Biochemist: The target is an anti-sigma factor antagonist from Actinomycetes. Its sequence is MGGYELAFTMRERVAGGAITIELVGEIDILAEQQLGPRIEALAGRCRADLVIDLRGVTFLDASGLRLLLRARNRAVRCGGRLRVVRGGPRVTKVFRVVQLEAAFSWLDAPPGTGVPCGPRDGSVPA

The starting binder is a nanobody: QVQLQESGGGSVQAGGSLKLSCAASGRSFNFDIRGWFRQAPGQDREFVATIFLDGEPFYADSVKGRFTISRDNAKNTGYLQMNSLKPEDTAVYYCAAYRLSGSSSFLEYGYWGQGTQVTVSS

Folding the sequences together gives this model.
Amino acid sequence: MGGYELAFTMRERVAGGAITIELVGEIDILAEQQLGPRIEALAGRCRADLVIDLRGVTFLDASGLRLLLRARNRAVRCGGRLRVVRGGPRVTKVFRVVQLEAAFSWLDAPPGTGVPCGPRDGSVPA
Amino acid sequence: QVQLQESGGGSVQAGGSLKLSCAASGRSFNFDIRGWFRQAPGQDREFVATIFLDGEPFYADSVKGRFTISRDNAKNTGYLQMNSLKPEDTAVYYCAAYRLSGSSSFLEYGYWGQGTQVTVSS
Repeated sequence: MGGYELAFTMRERVAGGAITIELVGEIDILAEQQLGPRIEALAGRCRADLVIDLRGVTFLDASGLRLLLRARNRAVRCGGRLRVVRGGPRVTKVFRVVQLEAAFSWLDAPPGTGVPCGPRDGSVPA
Repeated sequence: QVQLQESGGGSVQAGGSLKLSCAASGRSFNFDIRGWFRQAPGQDREFVATIFLDGEPFYADSVKGRFTISRDNAKNTGYLQMNSLKPEDTAVYYCAAYRLSGSSSFLEYGYWGQGTQVTVSS
């Protein structure tokens, strides 16, 4: 499903020890049904370090919130974590309206590749 | 207009239990999300629990295992069963309910109750 403009797509990439899942488009009940099983499988890996990137999301409803909460709970239960790259203002407002923003750990951008480069040995990136 | 009214608050000794109810009045429709929040004196309002229309719940870490959120969609009522209560659970408890627009980007704000006092003595 996808490879061209659709209601939603999902892309996975590995960067910096984390699996980043880029979500694009409208994340509603159909997206939860079609993408949910894969996202929950990734979250259920032992000590998974999962990042969900909402920057390409144009619409998020209760089903999208439920998908994210299920993934968070599964990652934590399996000894891992879930972090979320903040999407646009409308998407962020959904979390604020229902007061679930504090339920997630937020990033402004996904983790970069090769972050522990030579000039900044041993520390987190600046 | 829809109004939410909490009930079931009160005073209890540490280790005790209370069950809060949140009834909606006015024109009824199923809410996508119901939640419970609390506020102790001098503190910010704190998330306690939320429950989706299908019954899937989520809890703050501080109450997980002790509190159970539920909903009865036919009665348009939400509940919070609070067991193993501790003095730090003392707060005014507020219920909230939200309806999010389906395929639209237009969001409806939530509805809030006036709060019910829960006091837990050591």

Where does it sit?

Structural biologist: On helices and adjoining loops, where target L65, L69, V94, V97 and V98 form a hydrophobic surface beside R66 and R70. All structures and outcomes here are computed, not measured. Numbering runs sequentially along each chain, with no antibody scheme. Swaps are always in the binder, and the residues they touch are the target's.

Biochemist: Take S to H at position 101 and S to N at 104. Both serines graze target F59, and S101 also grazes D61. Can I order this without losing binding?

Structural biologist: Yes, predicted binding holds about steady. Both new residues only brush F59, probably too peripheral to matter. The starting design remains the baseline.

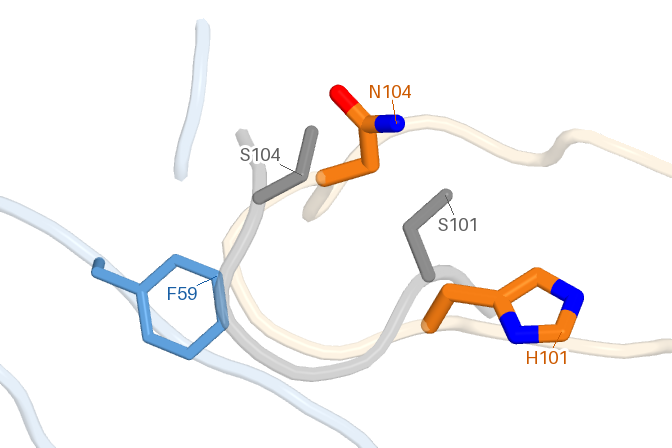
S to H at position 101 and S to N at 104 near target F59, with old side chains gray, new ones orange and target residues blue. Here and below, any dashes link polar atoms that lie close in one sampled model; some don't hold up in repeat predictions, and the text doesn't count them.

Biochemist: Y98 rests on target V97 and V98, and S105 skims F59. Is Y to R at position 98 with S to K at 105 an upgrade or a downgrade?

Structural biologist: A predicted downgrade. The binder cannot be placed reliably, so contacts offer no explanation, though a charge may suit those valines poorly.

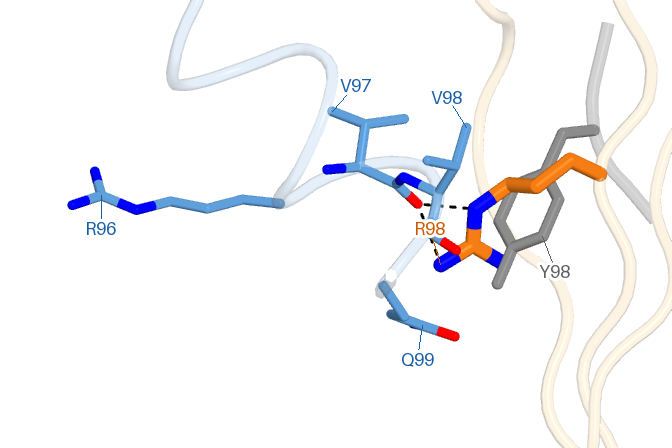
Y to R at position 98, near target V97 and V98.

Biochemist: F58 lies against target L69, R70 and N73, while E108 grazes V97. Does F to E at position 58 with E to W at 108 tighten or loosen the complex?

Structural biologist: It loosens the modelled complex. No trustworthy pose emerges. Losing the ring over L69 may hurt, but the swaps cannot be judged separately here.

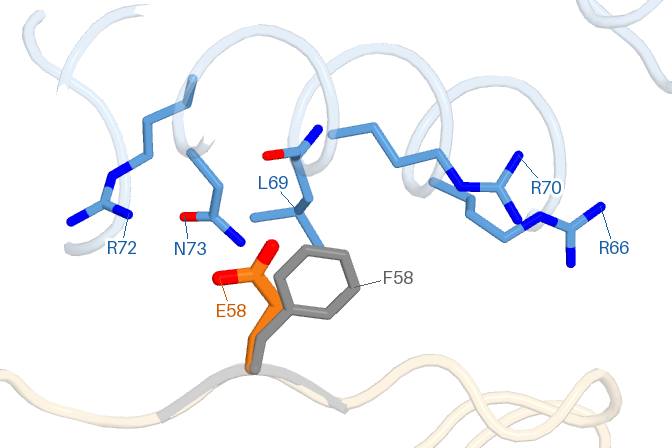
F to E at position 58, overlaid on the baseline pose near target L69, R70 and N73.

Biochemist: I33 brushes target A62, L65 and V98, and Y98 covers V97 and V98. Can I safely order I to L at position 33 with Y to F at 98?

Structural biologist: Yes, predicted binding improves greatly, making this the baseline. F98 keeps both valines, L33 grazes target A62, L65 and L100, and binder E108 settles onto V97. Shedding a hydroxyl may suit this greasy patch, though either swap could be responsible.

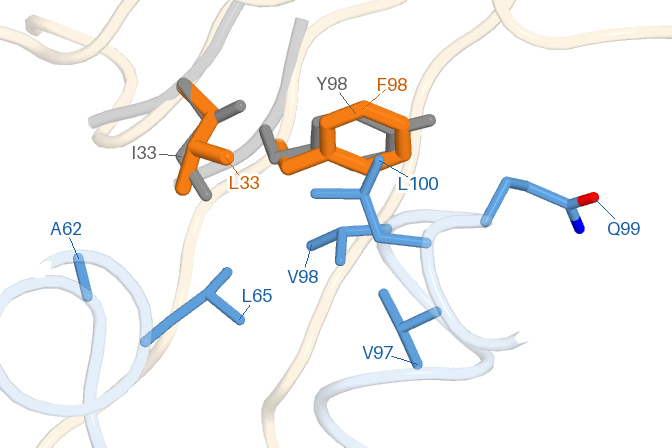
Y to F at position 98 and I to L at 33, near target L65, V97 and V98.

Biochemist: F58 now spans target R66, L69, R70 and N73, and F106 skims K93. Is F to L at both positions 58 and 106 an upgrade or a downgrade?

Structural biologist: A large predicted downgrade. L58 retains only L69, and L106 makes no lasting contact. Leucine probably covers too little of the helix.

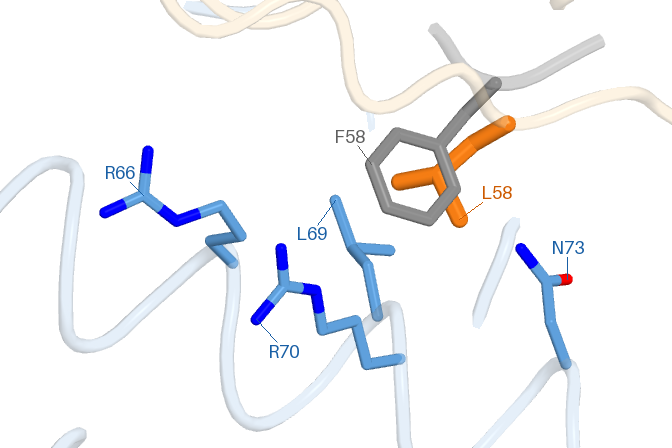
F to L at position 58, near target R66, L69, R70 and N73.

Biochemist: E108 rests on target V97, which Y109 grazes. Does E to W at position 108 with Y to E at 109 tighten or loosen things?

Structural biologist: It tightens the modelled complex and becomes the baseline. W108 hydrogen-bonds to the target's L60 backbone and nestles against D61, A62, L65, V94, V97 and V98. Binder L100 moves from A62 and V98 to F59 and D61. Since E109 only brushes V97, the broad indole is the likelier contributor.

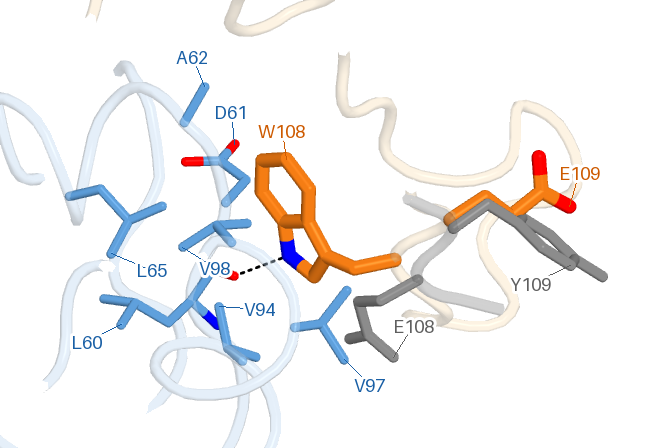
E to W at position 108 and Y to E at 109, near target L60, L65, V94 and V97.

Biochemist: F98 covers target V97 and V98, and binder L100 meets F59 and D61. Can I order F to W at position 98 with L to G at 100 without worry?

Structural biologist: No, predicted binding drops. W98 adds Q99 and a hydrogen bond to V97's backbone, but G100 has no stable contact and binder W108 loses its hydrogen bond. Those losses may outweigh the gains.

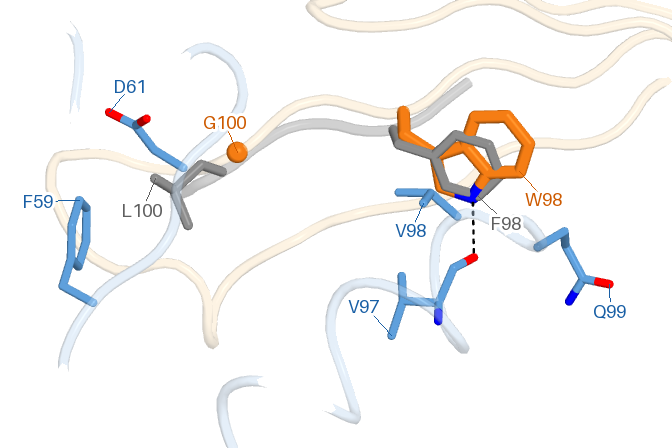
F to W at position 98 and L to G at 100, near target F59, D61, V97 and V98.

Biochemist: S28 has no stable target contact, and F106 now leans on F59. Is S to N at position 28 with F to R at 106 an upgrade or a downgrade?

Structural biologist: A predicted upgrade, and the new baseline. R106 keeps F59 and adds a salt bridge to target E26. That pairing is the likely reason, as N28 remains unengaged.

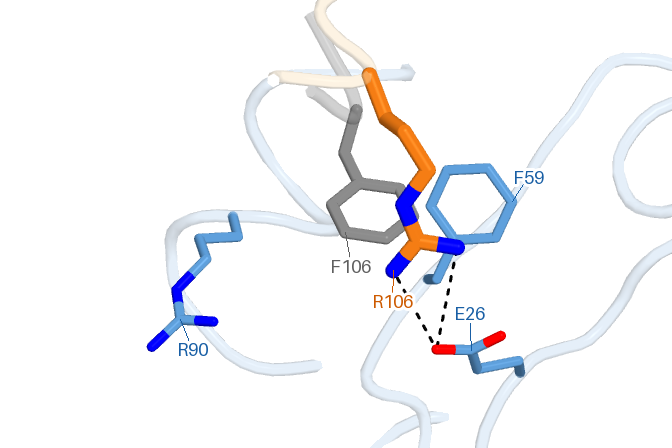
F to R at position 106, near target E26, F59 and R90.

Biochemist: F52 contacts target A62, L65, R66 and L69. E56 lies along R66 and R70, salt-bridging the latter. Does F to Y at position 52 with E to Y at 56 tighten or loosen the complex?

Structural biologist: It loosens the modelled complex sharply. Y52 hydrogen-bonds to R66's backbone but leaves L65, while Y56 touches both arginines without a salt bridge. Either loss could matter.

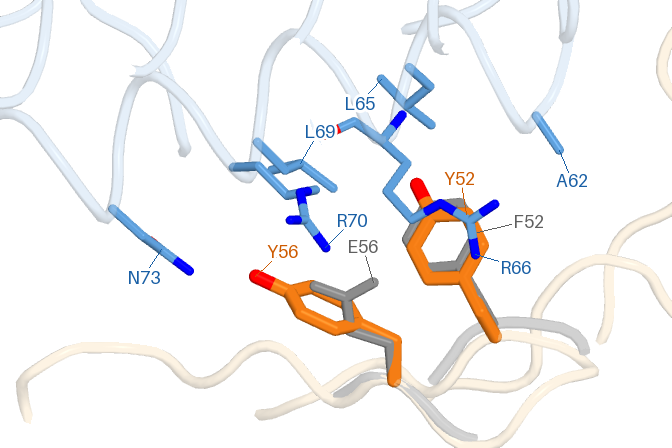
F to Y at position 52 and E to Y at 56, near target L65, R66 and R70.

Biochemist: E56 pairs with target R70, and W108 reaches from the L60 backbone to the valines. Can I safely order E to L at position 56 with W to F at 108?

Structural biologist: No, predicted binding falls steeply. L56 touches both arginines but carries no charge, and F108 meets only K93, V94 and V97, with no ring NH to donate. Both swaps plausibly cost something.

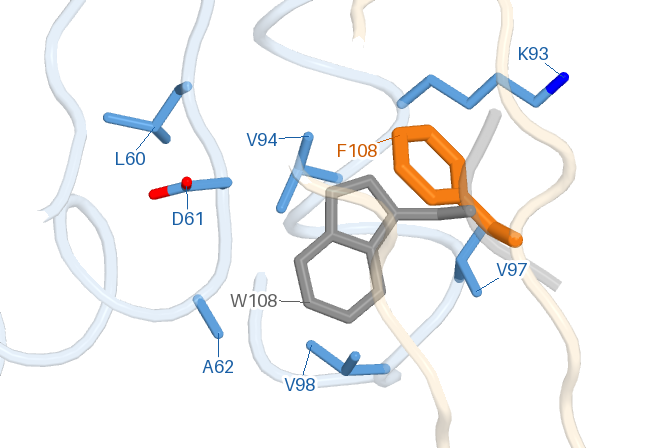
W to F at position 108, near target L60, K93, V94 and V97.

Biochemist: Starting from those same baseline contacts, is E to D at position 56 with W to T at 108 an upgrade or a downgrade?

Structural biologist: A large predicted downgrade. T108 touches only V97, the binder shifts, and its D61 loses a salt bridge to target R72. D56 still pairs with R70, so suspicion falls mainly on the missing indole.

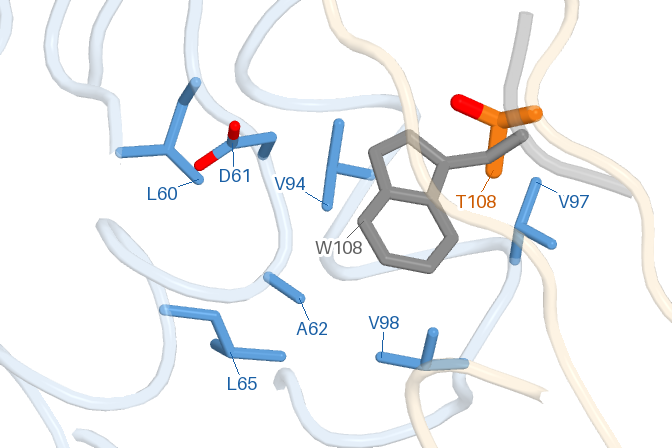
W to T at position 108, near target L60, L65 and V97.

Biochemist: T50 grazes target L69 and L100, and F98 covers V97 and V98. Does T to E at position 50 with F to L at 98 tighten or loosen the complex?

Structural biologist: It loosens the modelled complex greatly. L98 loses V97, E50 merely brushes target L100, and the binder shifts. Reduced coverage and a charge beside leucines may both contribute.

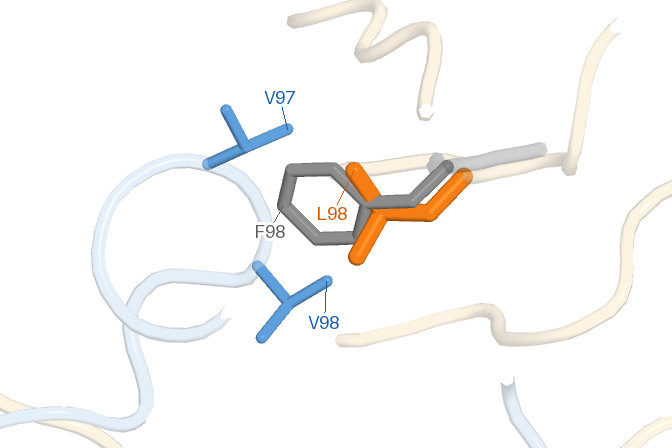
F to L at position 98, near target V97 and V98.

Biochemist: With F98 on those valines and binder L100 on F59 and D61, can I safely order F to T at position 98 with L to Y at 100?

Structural biologist: No, expect much weaker binding. T98 keeps only V98, and Y100 only F59. Gains elsewhere, including a salt bridge from binder E56 to target R66, apparently cannot compensate.

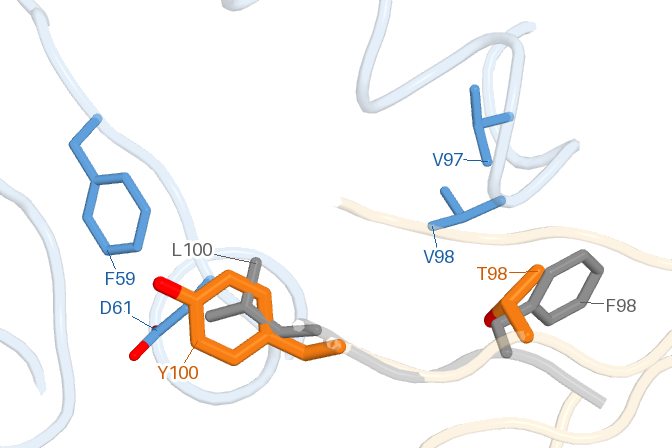
L to Y at position 100 and F to T at 98, near target F59, D61, V97 and V98.

Biochemist: D32 touches target A62, and E56 lies along R66 while pairing with R70. Is D to Q at position 32 with E to R at 56 an upgrade or a downgrade?

Structural biologist: A severe predicted downgrade. Q32 keeps A62 and R56 keeps R66, but R56 brings positive charge close to R70 and the pose moves. Repulsion is the likely cause.

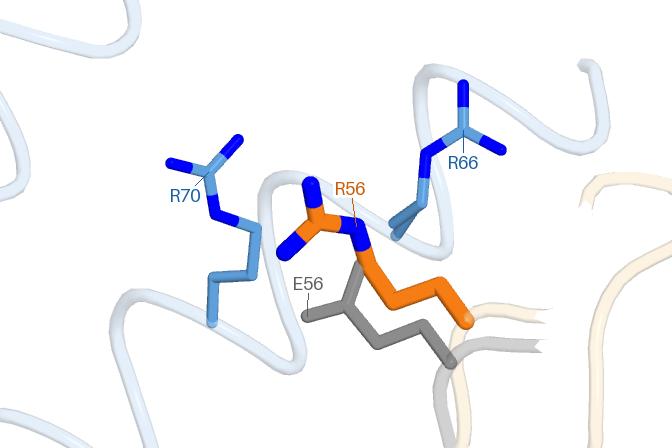
E to R at position 56, near target R66 and R70.

Biochemist: F98 covers target V97 and V98, and R106 engages E26 and F59. Does F to I at position 98 with R to W at 106 tighten or loosen the complex?

Structural biologist: It loosens the modelled complex greatly. W106 spreads over F59, L60, R90, V91 and V94 but forfeits the salt bridge, while I98 loses V97. The wider contact seems a poor trade.

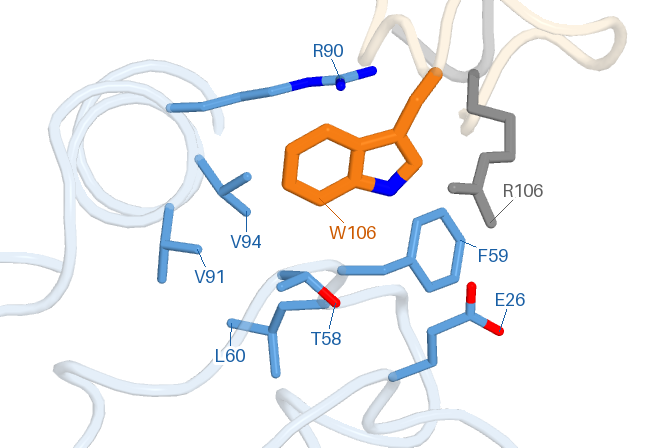
R to W at position 106, near target E26, F59, R90 and V94.

Biochemist: E56 and F58 share target R66 and R70, and F58 also meets L69 and N73. Can I order E to D at position 56 with F to E at 58 without losing binding?

Structural biologist: No, predicted binding drops sharply. D56 keeps only the R70 salt bridge, while E58 touches L69 and hydrogen-bonds to N73. Polar contacts probably cannot replace the lost packing along the arginines.

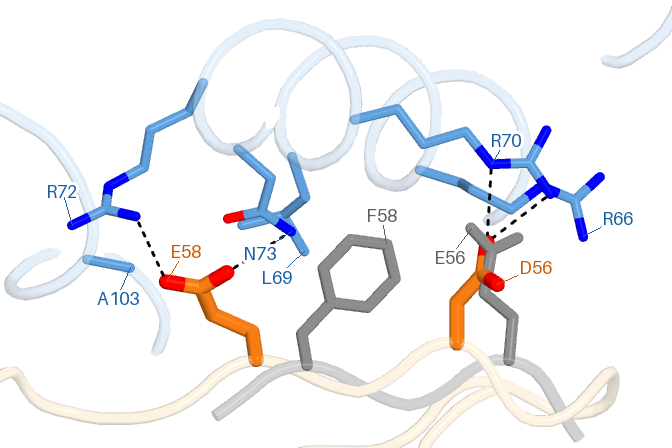
F to E at position 58 and E to D at 56, near target R66, L69, R70 and N73.

Biochemist: F52 and F58 together cover the target helix from A62 to N73. Is F to L at position 52 with F to I at 58 an upgrade or a downgrade?

Structural biologist: A predicted downgrade. L52 keeps just R66 and L69, and I58 meets L69, R72 and A103. Despite new hydrogen bonds from neighbouring binder residues to N73, the smaller side chains seem to fit less well.

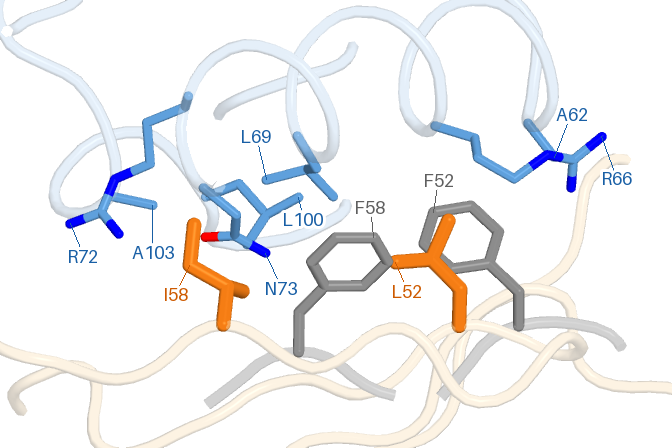
F to I at position 58 and F to L at 52, near target R66, L69 and R72.

Biochemist: Which design comes out best overall?

Structural biologist: The one carrying S to N at position 28, I to L at 33, Y to F at 98, F to R at 106, E to W at 108 and Y to E at 109. It is predicted to bind far better than the start, with a confidently modelled interface: QVQLQESGGGSVQAGGSLKLSCAASGRNFNFDLRGWFRQAPGQDREFVATIFLDGEPFYADSVKGRFTISRDNAKNTGYLQMNSLKPEDTAVYYCAAFRLSGSSSRLWEGYWGQGTQVTVSS

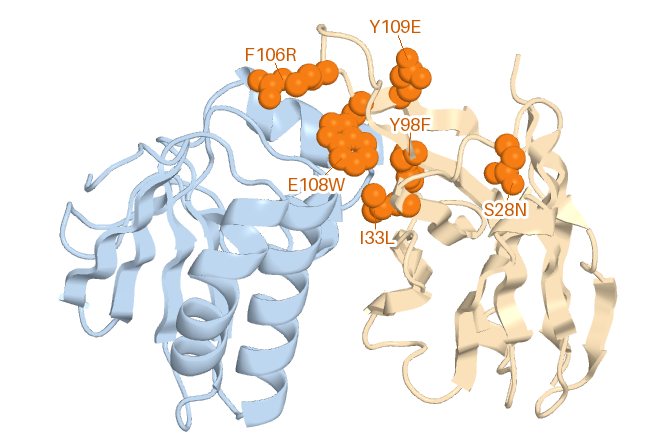
The final complex, with the target pale blue, the binder pale orange and the changed side chains as orange spheres.

Biochemist: So what does this target want from a binder?

Structural biologist: Because the swaps come in pairs, individual roles are inferences. The predictions favor aromatic coverage: phenylalanines at binder positions 52 and 58 along the helix bearing L69, phenylalanine at 98 over V97 and V98, and tryptophan at 108, which combines broad packing with a backbone hydrogen bond. Leucine at 100 adds contact with target F59 and D61.

Around that core they favor complementary charges, with binder D54, E56 and D61 facing target R66, R70 and R72, and binder R106 facing E26. They disfavor shrinking the aromatics or replacing them with charges, putting a positive residue at 56, and trading a salt bridge for hydrophobic bulk.